# A nanobody against a ribosomal subunit interface protein

The target is a ribosomal subunit interface protein from Pseudobdellovibrionaceae, possibly a single domain of it.

Target sequence: MIGATEGVSMDKLQIIWGDLERTEAIESHIFERAEKILSFSPKATNLVVNLKTINNTASAGVNTFAVNVELRLPNHQDVRAEKTGEDVYRLMTDAQHAILTQVKSKKEQHLI

Starting nanobody, numbered sequentially along the chain: QVQLVESGGGLVQAGGSLKVSCAASGRISFFYIMAWFRQAPGKEREFVSGISFSGLTLYADSVKGRFTISRDNTKNTVSLQMDSLKPEDTAVYYCAAKRYRSGYGTNPEAYTYWGQGTQVTVSS

Folding the sequences together gives this model.
């Protein structure tokens, strides 16, 4: 019987929630996006997803979020993406895409 | 490949306590949710409790306040402490795991990895 591949262990993922409420919906969304990043980046040592609400003392009740994703790679090849906006799910998706674009570019240049 | 192995089942008097544990052969950080399901004779397998990789917990209404799930990523184990046991808790208890949010965390069809089960019997 051919054994199934175990896949990617998520030990390298750290989520820094800031003041956002932790929910299954947000956490599972981050987990899936992060697994994709790590699956394309086997040499990564850490993946940090930092979430925060951007304080706006002048605005009427509209929450703006920041999602910062840092993928740490050996030999100073770290990649980062920061996205800001009103929809944390979209921000994490956009950050994932930006990280993967940088990883693909680095692979094409043989930097990683 | 990942294997899940339950332990700690047994016979206990009503009102008593029991702890069941699940050990994984791989890193449990591979899974988004690890969970306990149970199945009594003639019944469908039902959700008991689940815990996400970061410690968010879920409980079936029938066990809230009596059962406590915990996860130890360094030991690669998930445990269910069962207090104030009732004869209705008698079942085979299964450890289960899933990587992704495919369906609801309470739906057994969302889980792709299963242990063999451990019998818990609560006598009146």
């Amino acid at each position: 019987m051919i054994g199934a591949t175990e896949g990617v262990s998520m030990d390298k993922l750290q989520i820094i929630w800031g003041d956002l409420e932790r929910t299954e919906a947000i956490e599972s969304h981050i987990f899936e996006r992060a697994e994709k990043i790590l699956s394309f980046s086997p040499k990564a040592t850490n993946l940090v997803v930092n979430l925060k609400t951007i304080n706006n003392t002048a605005s009427a009740g509209v929450n703006t979020f920041a999602v910062n994703v840092e993928l740490r790679l050996p030999n100073h090849q770290d990649v980062r993406a920061e996205k800001t906006g009103e929809d944390v799910y979209r921000l994490m998706t956009d950050a994932q895409h930006a990280i993967l674009t940088q990883v693909k570019s680095k692979k094409e240049q043989h930097l990683i | 490949q990942v294997q899940l192995v339950e332990s700690g089942g047994g016979l206990v008097q009503a009102g008593g306590s029991l702890k069941v544990s699940c050990a994984a052969s791989g890193r449990i950080s591979f899974f988004y949710i690890m969970a306990w399901f149970r199945q009594a004779p003639g019944k469908e397998r039902e959700f008991v409790s689940g815990i996400s990789f970061s410690g968010l917990t879920l409980y079936a209404d029938s066990v809230k306040g009596r059962f406590t799930i915990s996860r130890d990523n360094t030991k690669n184990t998930v445990s269910l402490q069962m207090d104030s046991l009732k004869p209705e808790d008698t079942a085979v208890y299964y450890c289960a795991a899933k990587r992704y949010r495919s369906g609801y965390g309470t739906n057994p069809e969302a889980y792709t990895y299963w242990g063999q089960g451990t019998q818990v019997t609560v006598s009146s």

All structures and outcomes here come from computation, and no affinity was measured.

## The loops around the target's Glu27

S52D made predicted binding much weaker than in the starting design. The binder's Ser52, in CDR2, had hydrogen-bonded to the target's Glu27. The mutant had no reliable pose, but placing aspartate beside glutamate probably replaced that bond with repulsion.

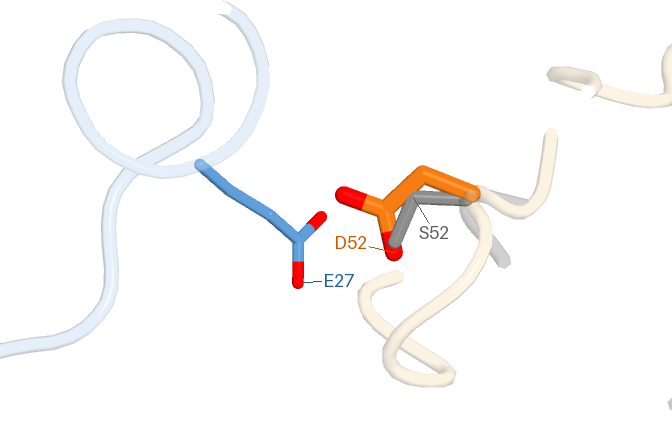
S52D overlaid on the earlier pose near the target's Glu27, with the old side chain gray, the new one orange and target residues blue. In every panel, a dashed line is a polar contact in that particular model; only those that persist from model to model count as bonds in the text.

With R27P+S54W+R99Y, predicted binding was also far weaker. The binder's Arg27 (CDR1) and Arg99 (CDR3) had formed salt bridges with the target's Asp11 and Glu35, while Ser54 (CDR2) had hydrogen-bonded to its Arg22 and Glu27. No convincing complex emerged, and lost charge pairs and added bulk were both plausible causes.

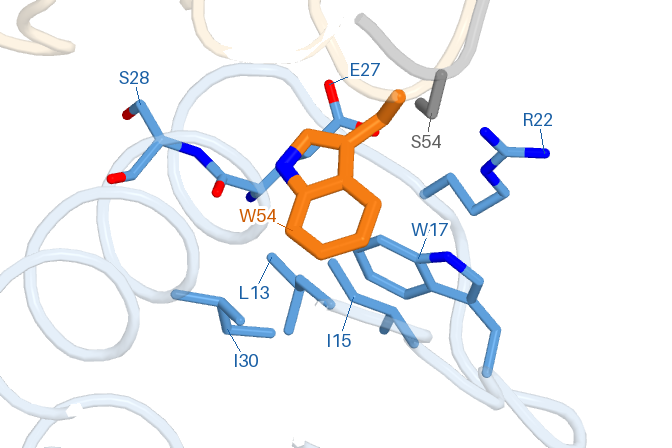
S54W overlaid on the earlier pose near the target's Arg22, Glu27 and Trp17.

Y32V+F53Y+S54K weakened predicted binding sharply. The binder's Tyr32 (CDR1) had lain against the target's Glu24, Glu27, Ser28 and Phe31, hydrogen-bonding as well as packing, and Phe53 (CDR2) had rested on the target's Leu13, Glu27 and Phe31. The new pose was uncertain. Valine presumably could not fill in for tyrosine, although an extra hydroxyl at 53 or a lysine near the target's Arg22 may also have hurt.

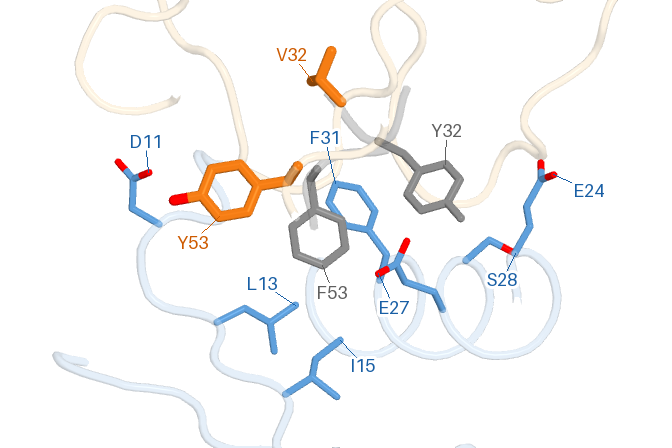
F53Y and Y32V overlaid on the earlier pose near the target's Leu13, Glu27 and Phe31.

For S29A+F30R+R99I, predicted binding fell far below the start. In CDR1, Ser29 had hydrogen-bonded to the target's Ser9, Asp11 and Met10 backbone, and Phe30 had leaned on its Glu6 and Gly7. Alanine removed a hydroxyl and isoleucine removed the charge facing the target's Glu35, but the mutant could not be placed reliably and no single swap could be blamed.

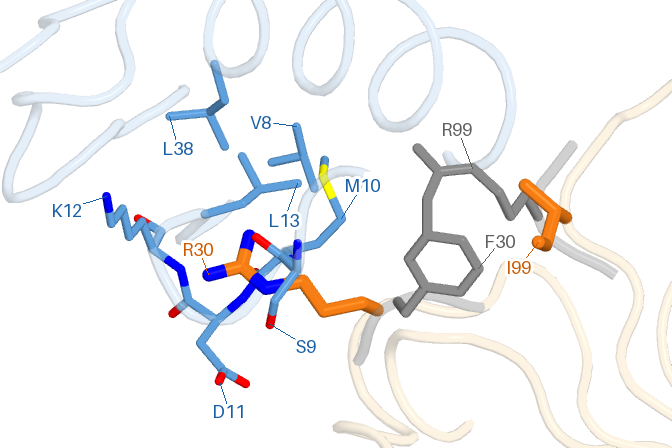
F30R and R99I overlaid on the earlier pose near the target's Val8 to Leu13 and Leu38.

The CDR2 mutant S54N+L56A+L58Y had much weaker predicted binding. The binder's Leu56 had covered the target's Glu27, beside the hydrogen bonds from Ser54, while Leu58 had only grazed the target's Glu24. Shrinking the leucine or lengthening the serine may have disturbed this patch, though the resulting pose was too uncertain to tell.

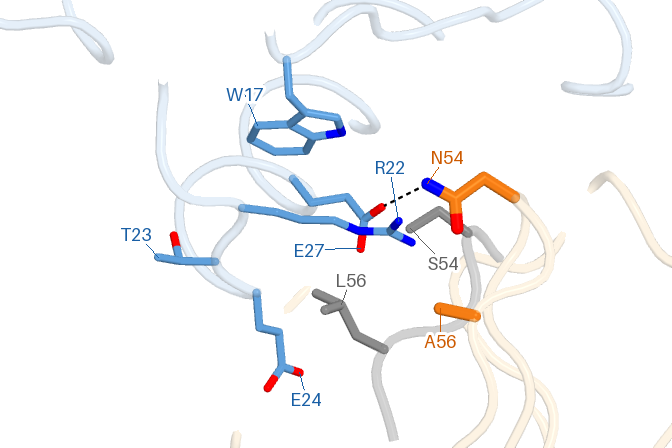
S54N and L56A near the target's Arg22, Glu24 and Glu27.

## CDR1 and the target's N-terminal loop

F31Y left predicted binding far weaker. The binder's Phe31 had only brushed the target's own Phe31, yet one added hydroxyl left no dependable pose. So light a contact does not explain the loss; perhaps the ring needed nonpolar surroundings.

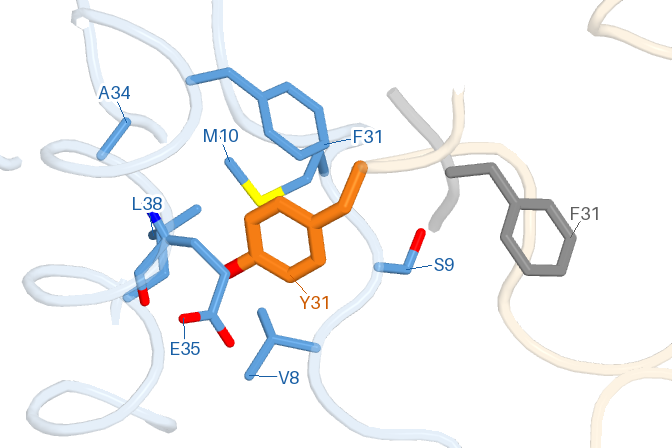
F31Y overlaid on the earlier pose near the target's Met10, Phe31 and Leu38.

R27Y+S54T+R101K gave weaker predicted binding, though the drop was smaller than the earlier ones. The binder's Arg101 (CDR3) had bonded to the target's Glu32 through its backbone, which lysine could in principle also do. Losing the salt bridge to the target's Asp11 or branching the binder's Ser54 seemed likelier causes, but there was no trustworthy pose to check.

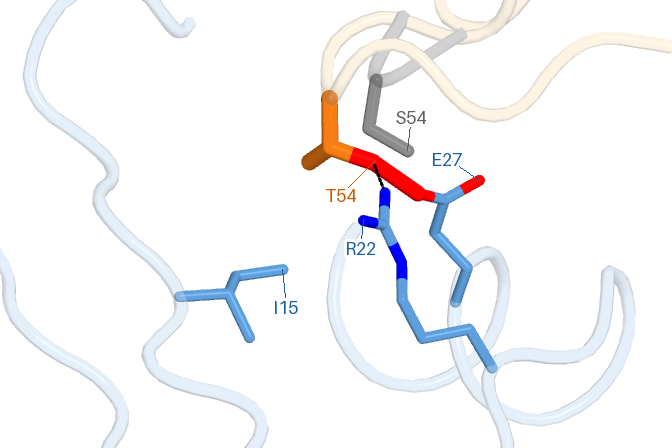
S54T near the target's Ile15, Arg22 and Glu27.

G26K made predicted binding stronger, and this mutant became the running best. The binder's Gly26 had made no lasting contact, whereas lysine reached the target's Glu6 and formed a salt bridge, the likely source of the gain. Nearby, the binder's Ser29 traded its hydrogen bond to the target's Ser9 for one to the Met10 backbone.

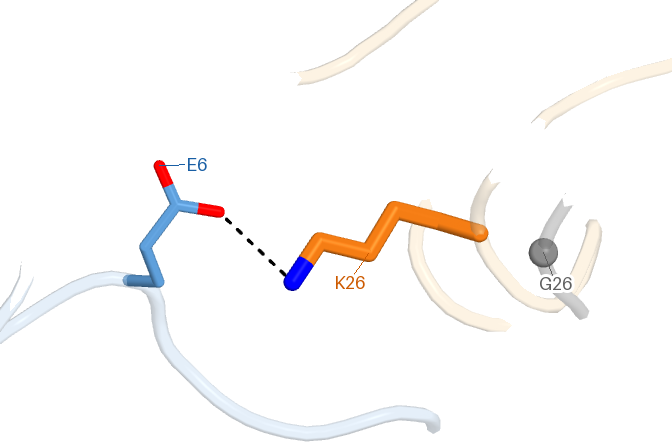
G26K beside the target's Glu6.

Adding R27L+F31W+I33V left predicted binding much weaker than in the running best. Leucine could not keep the binder's salt bridge to the target's Asp11, and tryptophan enlarged a ring that had already proved sensitive. The binder's Ile33 had only skimmed the target's Glu24. With no settled pose, these effects could not be separated.

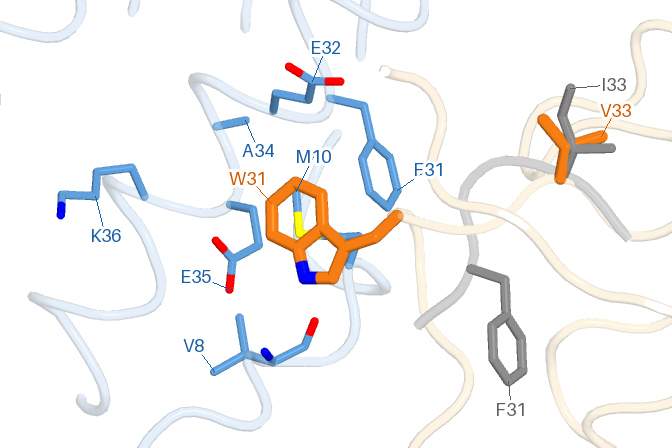
F31W and I33V overlaid on the earlier pose near the target's Met10, Phe31 and Glu35.

F30R on its own produced far weaker predicted binding. The binder's Phe30 had sat against the target's Gly7, and the arginine mutant found no credible pose. In this background, a flexible charged chain apparently could not substitute for the flat ring.

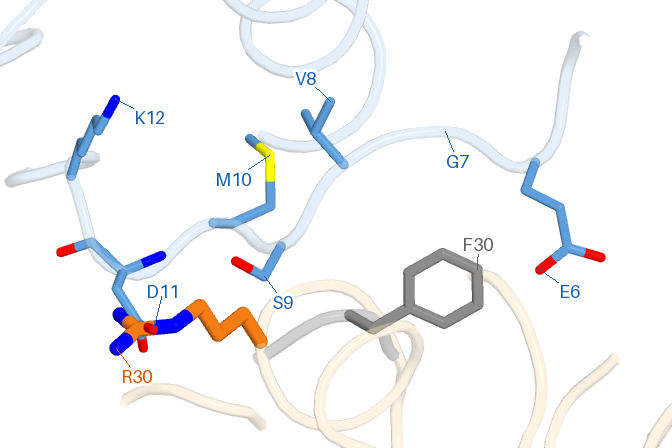
F30R overlaid on the earlier pose along the target's Glu6 to Lys12.

## CDR3 and the target's helix

R101K left predicted binding about the same and was not kept. The binder's Arg101 had touched the target's Ala25 and made a backbone hydrogen bond to Glu32, while lysine settled against the target's Ser28. Those arginine contacts seemed replaceable.

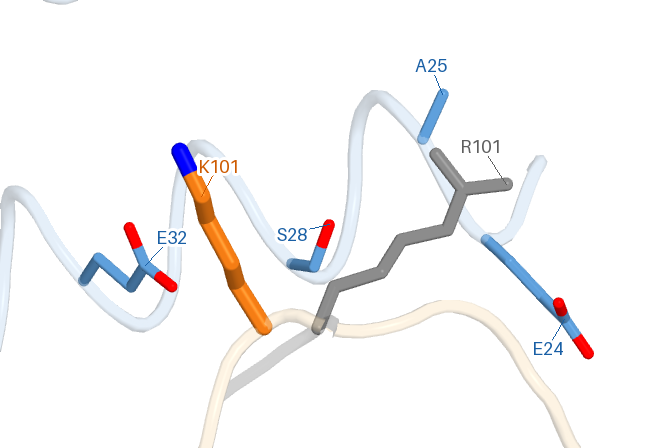
R101K near the target's Ala25, Ser28 and Glu32.

Predicted binding grew stronger with Y100M, which was carried forward. The binder's Tyr100 had packed against the target's Glu32, which methionine scarcely touched. Elsewhere, the binder's Phe30 gained packing with the target's Val8 and Arg99 with Glu35, while Ser29 lost its added bond to the Met10 backbone. The slimmer side chain may have let its neighbors settle closer.

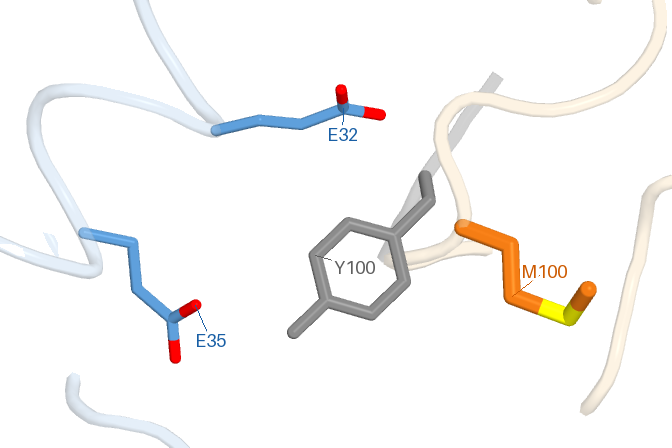
Y100M near the target's Glu32 and Glu35.

## The rim around the target's Glu6 and Glu24

F30R+S52Y+R101Y strengthened predicted binding and became the running best. The binder's Arg30 gave up phenylalanine's packing on the target's Gly7 and Val8, but stayed against Glu6 and hydrogen-bonded to its backbone. Tyr52 exchanged serine's bond to the target's Glu27 for packing on Arg22 and Glu24 and a hydrogen bond to Glu24. Tyr101 lost the backbone bond to the target's Glu32, only grazing that residue and Ser28.

The surroundings shifted too. The binder's Arg27 and Ser29 lost their polar links to the target's Asp11, and Ser29 stopped packing on Met10 but regained its bond to Ser9. The binder's Leu56 now met the target's Arg22. No swap could take sole credit, and since F30R alone had fared badly, its effect evidently depended on the other swaps or on Met100.

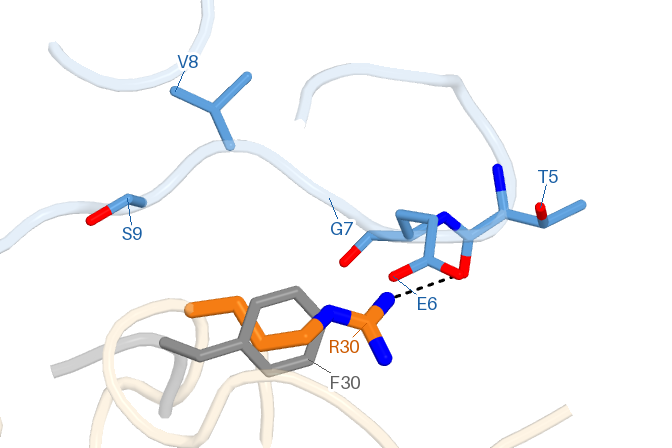
F30R beside the target's Thr5 to Ser9.

K26G+Y104D+G105T made no real difference to predicted binding, so the running best stayed. Glycine gave up the salt bridge to the target's Glu6. In CDR3, Asp104 lost tyrosine's faint contact with the target's Glu24, while Thr105 hydrogen-bonded to that glutamate, as the Gly105 backbone had. The salt bridge may have become dispensable, or the other swaps may have offset its loss.

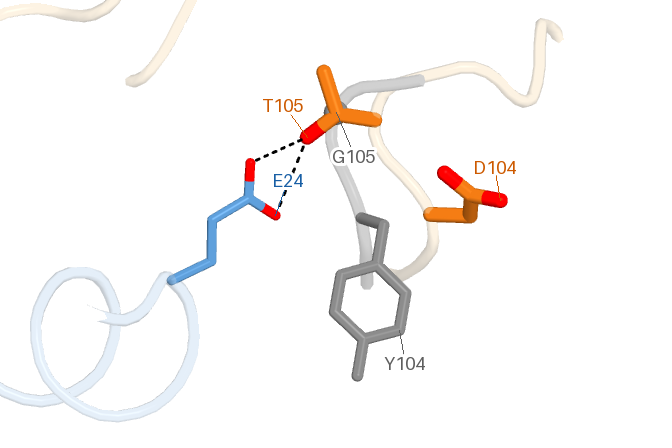
G105T and Y104D near the target's Glu24.

With K26G+L58E+K98M, predicted binding was stronger, and all three swaps were kept. The contacts did not explain this. The bridge to the target's Glu6 disappeared, and the binder's Glu58 sat near the target's like-charged Glu24, where leucine had made no stable contact. Neither lysine nor methionine at CDR3 position 98 engaged the target, so an effect on loop shape was possible.

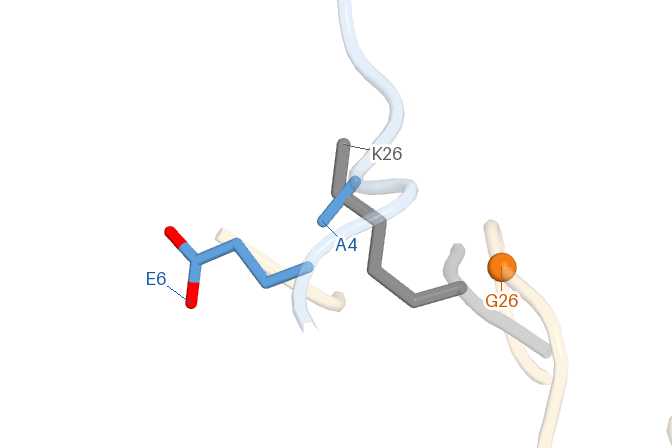
K26G near the target's Ala4 and Glu6.

T112D left predicted binding essentially unchanged and was dropped. Neither threonine nor aspartate at this CDR3 position held any contact with the target, which probably explains the indifference.

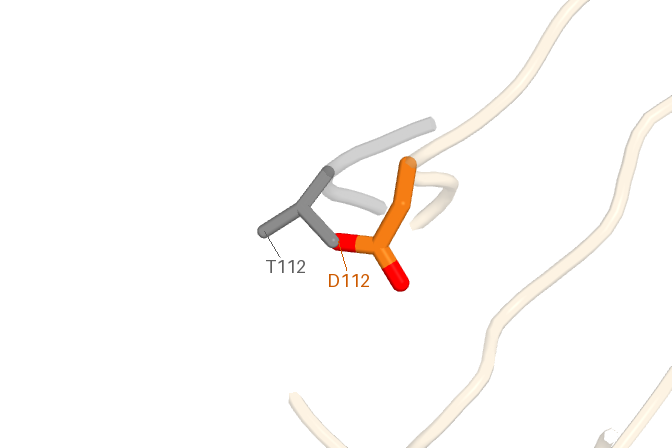
T112D, with no target residue close enough to draw.

## The interface as a whole

The overall best design carried F30R+S52Y+L58E+K98M+Y100M+R101Y, with position 26 back to glycine. Its predicted binding was much stronger than the start's, and its interface was modelled with confidence.

Its sequence: QVQLVESGGGLVQAGGSLKVSCAASGRISRFYIMAWFRQAPGKEREFVSGIYFSGLTEYADSVKGRFTISRDNTKNTVSLQMDSLKPEDTAVYYCAAMRMYSGYGTNPEAYTYWGQGTQVTVSS

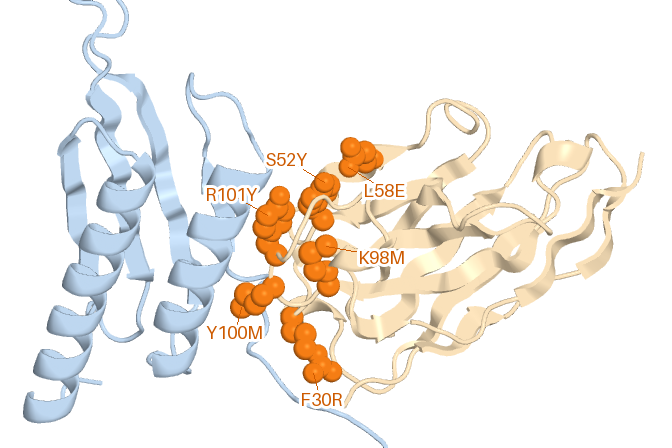
The final complex, with the target pale blue, the binder pale orange and side chains that differ from the start as orange spheres.

The predictions favor an aromatic center on the binder: Tyr32 against the target's Glu27, Ser28 and Phe31, and Phe53 against its Leu13, Ile15, Glu27 and Phe31. Beside them, the binder's Tyr52 and Leu56 covered the target's Arg22, while Tyr52 and the Gly105 backbone hydrogen-bonded to its Glu24.

Along the target's helix, the predictions favor a positive Arg99 facing Glu35 and a flexible, nonpolar Met100, which ended up against Phe31, Glu32 and Glu35. Position 101 was more forgiving, with tyrosine finally resting on the target's Glu24 and Ser28. The target's N-terminal loop suited a small polar Ser29 bonding to Ser9 and the Met10 backbone. The binder's Arg30 by the target's Glu6 was favored only in combination, and Lys26 helped early but was not needed later.

The predictions argue against aspartate at binder position 52 and against a hydroxyl on the binder's Phe31. They also suggest caution with the binder's Arg27, Ser29, Tyr32, Phe53, Ser54, Leu56 and Arg99: every mutant that replaced one had weaker predicted binding, although none of these positions was tested alone.